# Interface edits in a nanobody designed against Trichinella CDGSH iron-sulfur domain-containing protein 1

Target, CDGSH iron-sulfur domain-containing protein 1 from Trichinella: MPTFMDIARDFFIFVVGTCTGYLISKSTELGSKKEQLVNLSIEKESAKIVHSVDIEDIGELKAYCRCWRSKSFPFCDGSHTDHNINTGDNVGPLIVKRSP

Starting nanobody (numbered sequentially along the chain): DVQLVESGGGLVQAGGSLGLSCAASGTVSSFNIMGWYRQAPGKQREMVATSYDARTTEYADSAKGRFTISRDNAKNTVYLQMNSLKPEDTAVYYCNYYDLAGGPNVEQYWGQGTQVTVSS

Predicted structure:
Amino acid sequence: MPTFMDIARDFFIFVVGTCTGYLISKSTELGSKKEQLVNLSIEKESAKIVHSVDIEDIGELKAYCRCWRSKSFPFCDGSHTDHNINTGDNVGPLIVKRSP
Amino acid sequence: DVQLVESGGGLVQAGGSLGLSCAASGTVSSFNIMGWYRQAPGKQREMVATSYDARTTEYADSAKGRFTISRDNAKNTVYLQMNSLKPEDTAVYYCNYYDLAGGPNVEQYWGQGTQVTVSS
Repeated sequence: MPTFMDIARDFFIFVVGTCTGYLISKSTELGSKKEQLVNLSIEKESAKIVHSVDIEDIGELKAYCRCWRSKSFPFCDGSHTDHNINTGDNVGPLIVKRSP
Repeated sequence: DVQLVESGGGLVQAGGSLGLSCAASGTVSSFNIMGWYRQAPGKQREMVATSYDARTTEYADSAKGRFTISRDNAKNTVYLQMNSLKPEDTAVYYCNYYDLAGGPNVEQYWGQGTQVTVSS
């Protein structure tokens, strides 16, 4: 026959384990959500980021950022290189150029 | 200001090979695009090969499989190896340099050109 102390101990262990598992699950979920963001820091006050360029303003060639790390966003500043080195990624700019 | 000096042009028989080089000097930057264009008489200048960096290249369809662009960033020099040359490859070949360090302000520079003539 289990004693009252045996039942109380088992109940306490179950409650602690359930709470611990819940907290671990919430921490994992929060970390996963942050890792899904593409834009970490650029103009976060805006509901979404949209840039437009008139074709006439391209000139002969422009390079646009595709890594979301450029300090001159939306223009490429070479930041994709450090990103690739640090993460093993293969991101490069979008090149828009006038054809002869 | 960037100055580009091409070398290696000349006369070669069809089926032959020729190597071009282009050295950039002056206010060069590590964030640049170099490439080769050509212009035959009466035709528009066309891209032949572009080096976006030491390992990333683009070729015109007419050059694929025959031409190889390479670059030496320490010397700020780009090379074009041209094999299996055809009379249709006869043109003035121009080195091209885009300086991307200015972000939205991309500066473009051209060399003086080097003549490549492929005899039949």

All structures and outcomes here were computed predictions, not laboratory measurements.

## Tyrosine in place of Phe31, tryptophan in place of Tyr98, valine in place of Leu100

After these edits, the binder showed a predicted gain in affinity over the starting design. In CDR1, Phe31 had rested against target Cys76, Asp77 and Gly78, whereas Tyr31 lay against His80 and Pro93, both ring-bearing partners suited to an aromatic side chain. In CDR3, the broader Trp98 kept target Leu61 and also reached Glu60, while Val100 retained target Ala63.

Binder Ile33, framework Met47 and Ala101 gained contacts with target Ile95, Pro100 and Asp77, respectively, although binder Val106 lost its packing against Leu61. More extensive packing may have explained the gain, but no single edit could be credited. This candidate became the incumbent.

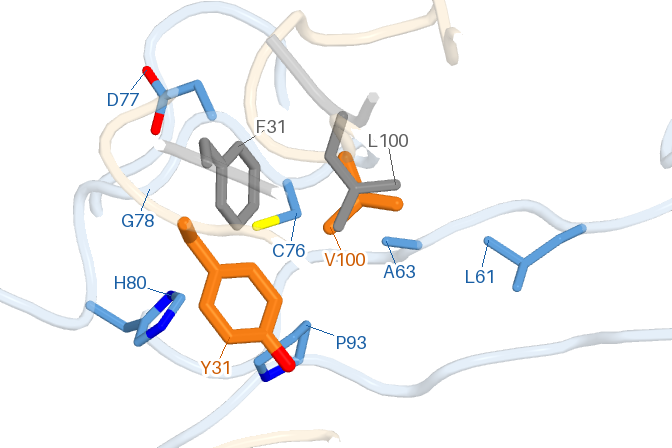
Tyrosine in place of Phe31 and valine in place of Leu100 near target Ala63, His80 and Pro93, with old side chains gray, new ones orange and target residues blue. In every panel, a dashed line is a polar contact in that particular model; a bond that most other predictions lack is treated as absent in the text.

## Aspartate in place of Tyr52, glutamine in place of Glu58, glutamate in place of Pro104

This candidate was predicted to bind more weakly than the incumbent. In CDR2, the short, charged Asp52 lost the tyrosine's contact with target Ile95, and neutral Gln58 reduced a salt bridge with target Lys97 to a hydrogen bond. In CDR3, Glu104 preserved proline's backbone hydrogen bond to target Lys62 and its packing against Phe75, making the CDR2 edits the likelier cause. Binder Val100 and Ala101 also lost contacts. The edits were discarded.

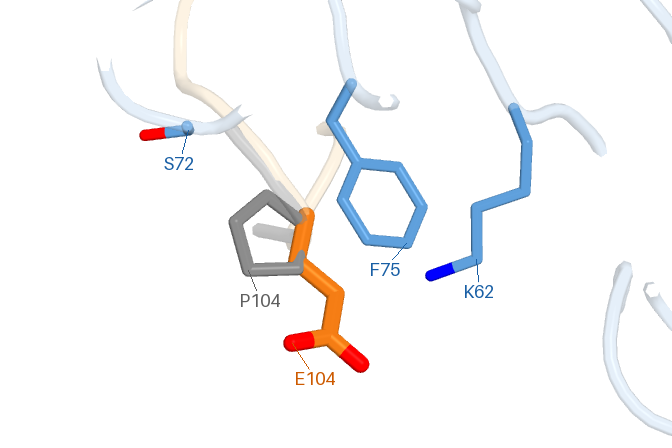
Glutamate in place of Pro104, with target Lys62, Ser72 and Phe75.

## Lysine in place of Gly102

The candidate with this CDR3 edit was expected to bind about as well as the incumbent. Gly102 had only grazed target Cys76, and the lysine merely brushed Cys76 and Asp77. Its positive charge formed no salt bridge with that aspartate, which may explain why it added nothing. Glycine was retained.

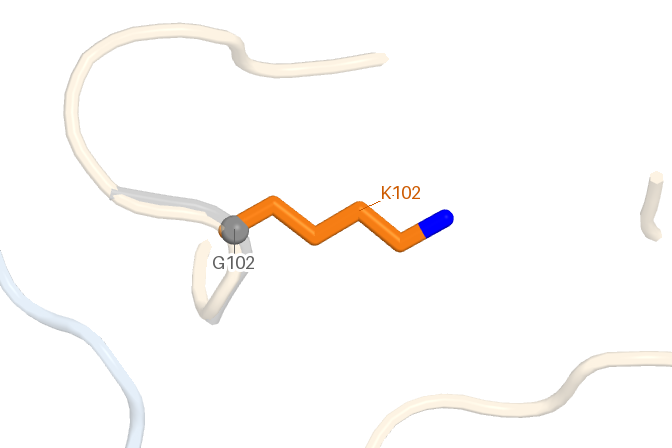
Lysine in place of Gly102, with no target residue close enough to be drawn.

## Valine in place of Ser30, arginine in place of Tyr31, isoleucine in place of Val106

Following these edits, predicted binding was greatly reduced, and the binder could not be placed reliably. Ser30 in CDR1 and Val106 in CDR3 had made only marginal contacts, whereas Tyr31 had lain against target His80 and Pro93. Exchanging that ring for a flexible cation was a plausible, unproven cause. The incumbent was kept.

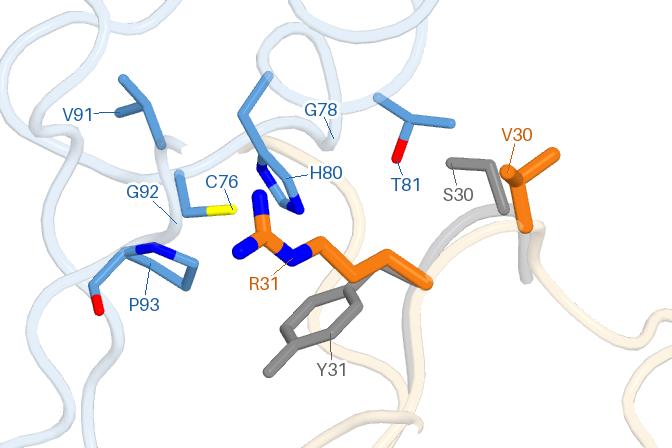
Arginine in place of Tyr31 and valine in place of Ser30, overlaid on the earlier pose near target Gly78, His80 and Pro93.

## Methionine in place of Tyr52, lysine in place of Trp98, methionine in place of Val100

When these edits were introduced, modelled binding weakened sharply and no dependable pose emerged. They removed the aromatic rings that had covered target Ile95 and Leu61, put a charge beside the latter, and lengthened the side chain facing target Ala63. Poorer nonpolar packing was a possible explanation. None was carried forward.

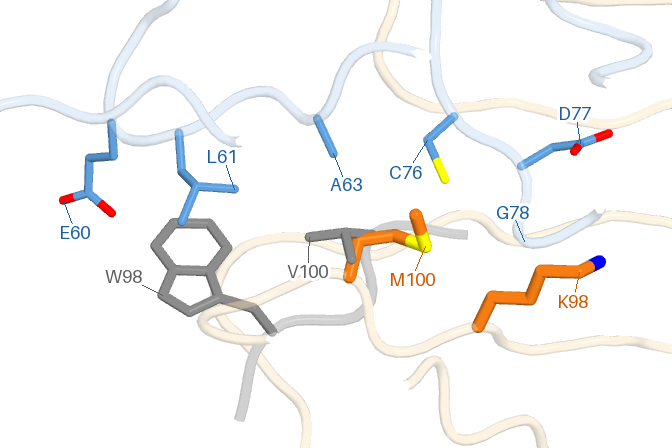
Methionine in place of Val100 and lysine in place of Trp98, with target Glu60, Leu61 and Ala63.

## Phenylalanine in place of Tyr52, aspartate in place of Glu58, leucine in place of Pro104

Carrying these edits, the binder was severely impaired in predicted binding relative to the incumbent. Its position was too uncertain to assign contacts. Phe52 lacked only a hydroxyl, and Leu104 remained nonpolar, as would suit target Phe75. The shorter Asp58 might have struggled to reach target Lys97, but the cause was unresolved. The incumbent stood.

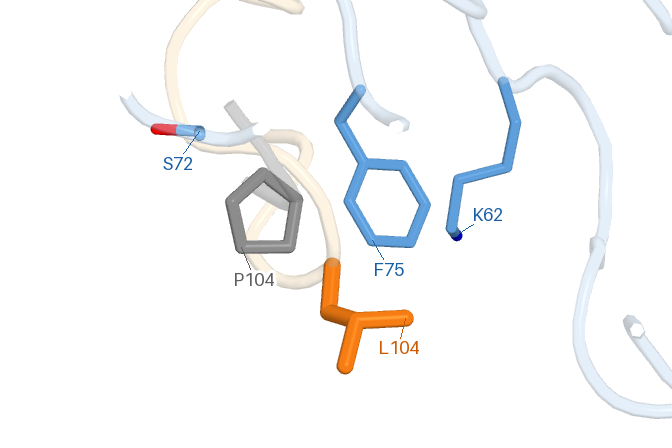
Leucine in place of Pro104, with target Lys62, Ser72 and Phe75.

## Tryptophan in place of Tyr52, isoleucine in place of Glu58, phenylalanine in place of Val100

After these edits, the binder showed a large computed loss in affinity and no credible pose. Ile58 could not form the salt bridge with target Lys97, and the bulkier Trp52 and Phe100 may have crowded the surfaces around target Ile95 and Ala63. The candidate was set aside.

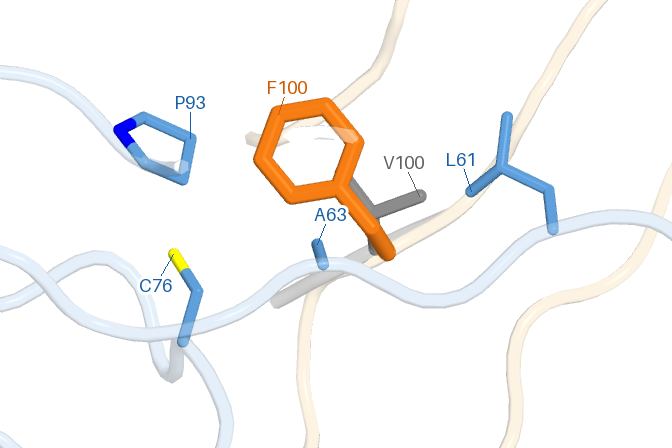
Phenylalanine in place of Val100, with target Leu61, Ala63, Cys76 and Pro93.

## Asparagine in place of Tyr31, aspartate in place of Gly103, tyrosine in place of Pro104

This candidate was predicted to bind far more weakly than the incumbent, and its orientation was undetermined. Asn31 offered little surface to target His80 and Pro93. In CDR3, Gly103 had shared a main-chain hydrogen bond with target Cys76, and Pro104 had rested against target Phe75. The new charge and bulk there may have disturbed the loop. The edits were dropped.

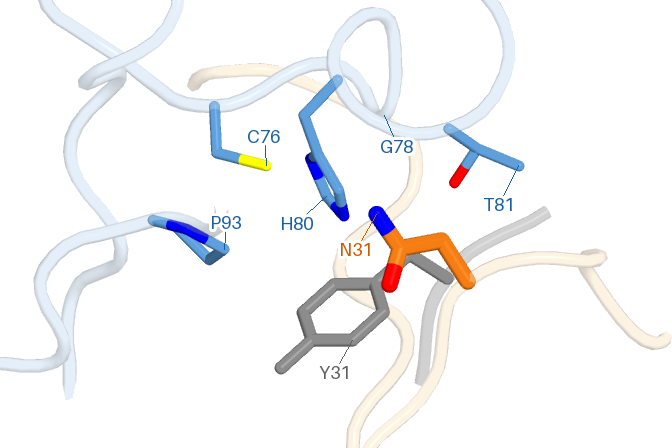
Asparagine in place of Tyr31, overlaid on the earlier pose near target His80 and Pro93.

## Glutamate in place of Ser30, phenylalanine in place of Tyr31, proline in place of Gly103

The candidate was expected to bind much less avidly than the incumbent. With no trustworthy pose, explanations remained tentative. Glu30 introduced a negative charge near target Asp77, and Pro103 would have constrained the backbone beside target Cys76. Phe31 simply restored the starting residue. The incumbent was unchanged.

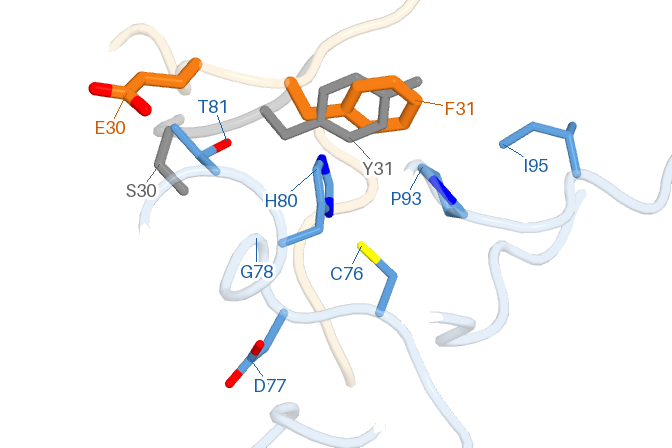
Phenylalanine in place of Tyr31 and glutamate in place of Ser30, near target Asp77, His80 and Pro93.

## Glycine in place of Arg55, tyrosine in place of Trp98, leucine in place of Val100

Following these edits, predicted binding was strongly reduced. Neither arginine nor glycine at CDR2 position 55 engaged the target steadily. The other edits restored starting residues: Tyr98 kept target Leu61 but lost Glu60, and Leu100 only skimmed target Leu61, Ala63 and Cys76.

Binder Tyr31 traded target Pro93 for Gly78, and binder Ile33 and Ala101 lost their packing against target Ile95 and Asp77. A new hydrogen bond from binder Asp53 to target His80 apparently did not offset the looser fit. The candidate was not retained.

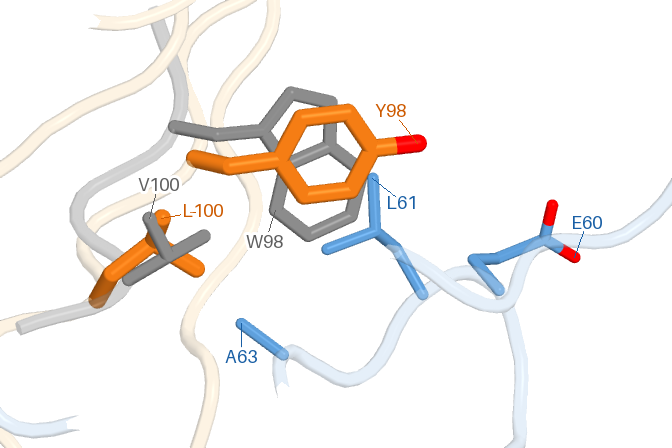
Leucine in place of Val100 and tyrosine in place of Trp98, with target Glu60, Leu61 and Ala63.

## Methionine in place of Gly103, glutamate in place of Pro104, aspartate in place of Asn105

When these CDR3 edits were introduced, modelled binding improved. Asn105 had lacked a steady partner, whereas Asp105 formed a salt bridge with target Lys62. Glu104 kept the backbone hydrogen bond to that lysine and the packing against Phe75. Met103 gave up glycine's main-chain bond to target Cys76 and only grazed Phe75, but binder Gly102 gained a backbone hydrogen bond to target Ser72.

Binder Tyr31 and Val100 now met target Cys76, while Val100 left Ala63 and binder Ala101 lost its packing against Asp77. Charge pairing with Lys62 was a plausible source of the gain, though it was not isolated. This candidate became the incumbent.

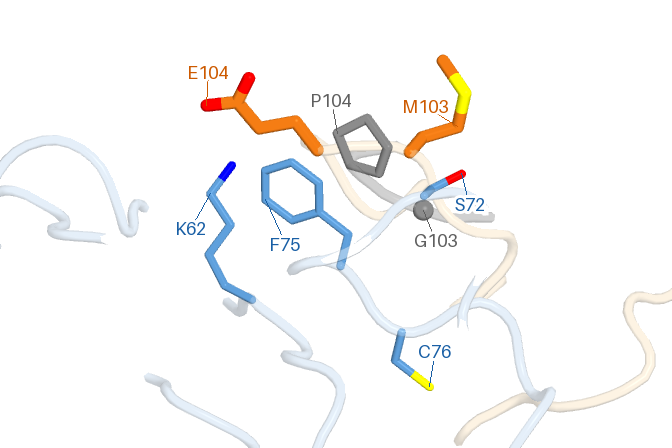
Glutamate in place of Pro104 and methionine in place of Gly103, with target Lys62, Ser72, Phe75 and Cys76.

## Arginine in place of Ser30

Carrying this CDR1 edit, the binder was improved in predicted binding over the incumbent. Serine had barely reached target Asp77 and Gly78. Arginine formed salt bridges with target Asp77 and Asp82, hydrogen-bonded to the Asp77 backbone and to Ser79, and lay against Gly78, although binder Tyr31 lost target Cys76.

The gain belonged to this single edit, probably because a long side chain ending in a guanidinium group can engage several acceptors across an acidic patch. It was carried forward.

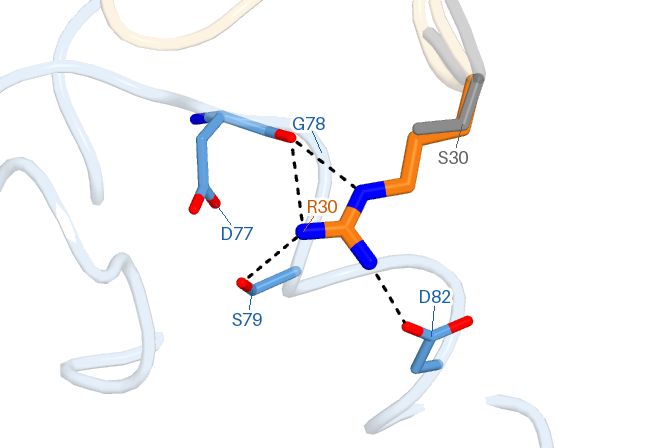
Arginine in place of Ser30, with target Asp77, Gly78, Ser79 and Asp82.

## Lysine in place of Arg30, arginine in place of Tyr31, threonine in place of Ile33

After these CDR1 edits, the binder showed a steep predicted loss in affinity and could not be positioned with confidence. Lys30 kept the charge but had less hydrogen-bonding capacity. Arg31 removed the ring facing target His80 and Pro93, and Thr33 offered less nonpolar surface to target Leu61 and Ile95, both contacted by Ile33. Any of these could have contributed. The incumbent was kept.

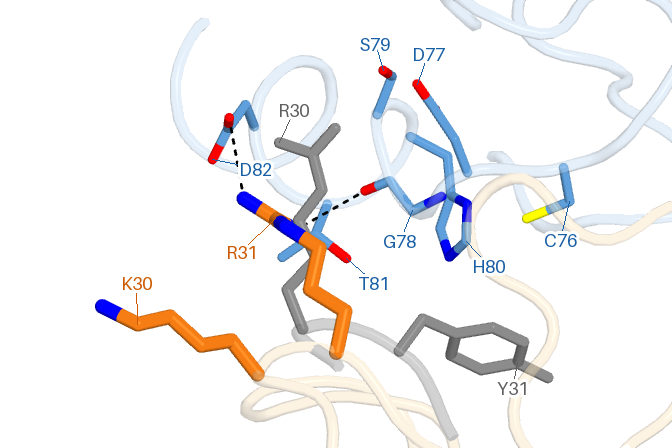
Arginine in place of Tyr31 and lysine in place of Arg30, near target Asp77, His80 and Asp82.

## Lysine in place of Arg30, phenylalanine in place of Tyr52, arginine in place of Asp105

This candidate was predicted to bind far more weakly than the incumbent. Lys30 retained target Gly78 and the Asp82 salt bridge but lost arginine's bonds to Asp77 and Ser79. Arg105, now like-charged with target Lys62, lost that salt bridge and found no stable partner. Phe52 packed against target Ile95 and Lys97 as tyrosine had, although binder Ile33 lost Ile95. The missing polar contacts seemed the likeliest cause, and the edits were discarded.

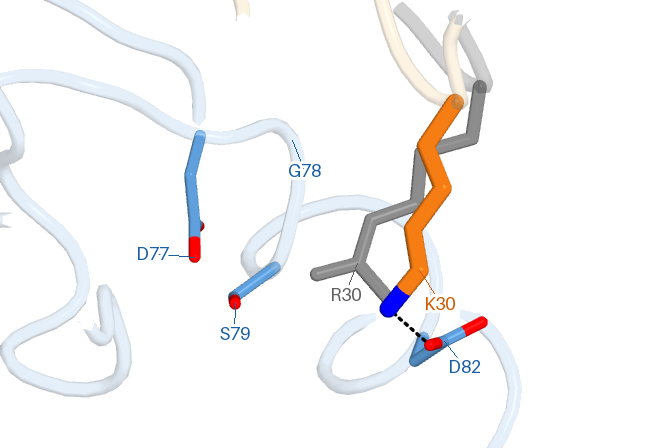
Lysine in place of Arg30, with target Asp77, Gly78, Ser79 and Asp82.

## Glutamine in place of Glu58, leucine in place of Trp98, arginine in place of Ala101

The candidate was expected to bind far less avidly than the incumbent, and no reliable pose was obtained. Gln58 removed the charge paired with target Lys97, and Leu98 offered less surface to target Glu60 and Leu61. Ala101 in CDR3 had only brushed target Cys76 and Asp77, and whether arginine could fit there remained unknown. The incumbent stood.

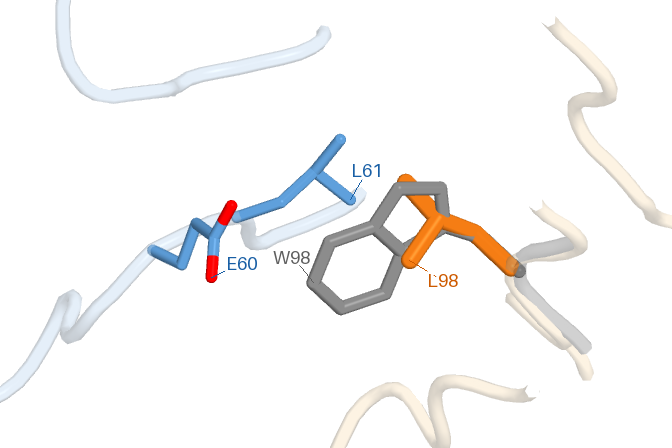
Leucine in place of Trp98, overlaid on the earlier pose with target Glu60 and Leu61.

## Serine in place of Arg30, tyrosine in place of Trp98, glutamate in place of Val106

Following these edits, computed binding was greatly reduced, leaving the pose uncertain. Ser30 undid an edit that had helped on its own, and Tyr98 restored the smaller ring. Glu106 put a charge where the incumbent's valine packed against target Leu61, probably a poor match. None was retained.

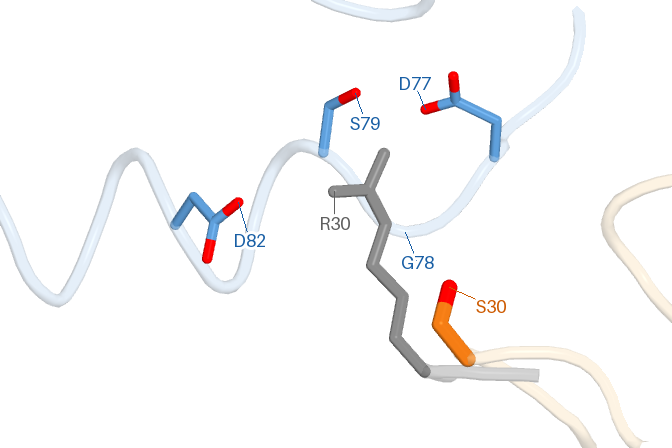
Serine in place of Arg30, with target Asp77, Gly78, Ser79 and Asp82.

## Proline in place of Trp98, serine in place of Gly102, asparagine in place of Asp105

When these CDR3 edits were introduced, predicted binding weakened drastically and no convincing pose remained. Pro98 removed the large ring covering target Glu60 and Leu61, and Asn105 removed the charge paired with target Lys62. The incumbent's Gly102 had bonded through its backbone to target Ser72 and Cys76, but serine's effect could not be separated. The incumbent was kept.

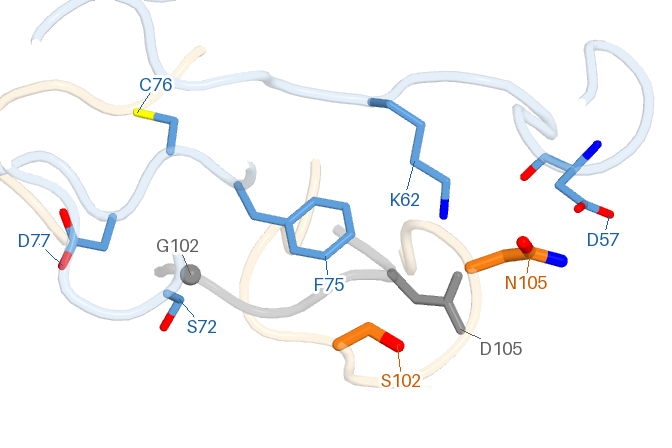
Serine in place of Gly102 and asparagine in place of Asp105, overlaid on the earlier pose near target Lys62, Ser72 and Cys76.

## Final design and target preferences

The best design overall was the candidate that introduced Arg30, which also carried Tyr31, Trp98, Val100, Met103, Glu104 and Asp105. It was predicted to bind far better than the starting nanobody, with moderate confidence in its interface.

Final sequence: DVQLVESGGGLVQAGGSLGLSCAASGTVSRYNIMGWYRQAPGKQREMVATSYDARTTEYADSAKGRFTISRDNAKNTVYLQMNSLKPEDTAVYYCNYWDVAGMEDVEQYWGQGTQVTVSS

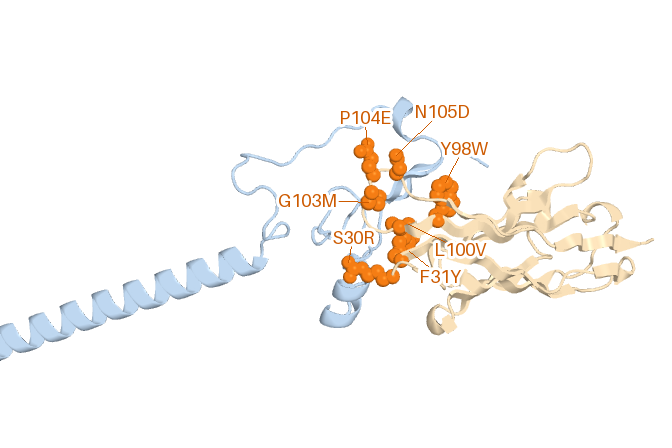
The whole final complex, with the target pale blue, the binder pale orange and side chains that differ from the start as orange spheres.

The predictions favored complementary charges: binder Arg30 against target Asp77 and Asp82, binder Glu58 against target Lys97, and binder Asp105 against target Lys62. Only the benefit of Arg30 was isolated, so the other preferences were inferred from contacts and combined edits.

They also favored aromatic binder residues, with Tyr31 on target His80 and Pro93, Tyr52 on Ile95 and Lys97, and Trp98 on Glu60 and Leu61. Aliphatic side chains completed the packing, with binder Ile33 on target Leu61 and Ile95, Met47 on Pro100, Val100 on Cys76 and Val106 on Leu61. The CDR3 backbone bonded to target Ser72 and Cys76 through Gly102, and to Lys62 through position 104, where proline and glutamate both also packed against Phe75.

The predictions argued against combinations that neutralized, shortened or reversed the paired charges, removed the aromatic rings, enlarged Val100 or put charges against target Leu61 and Ile95.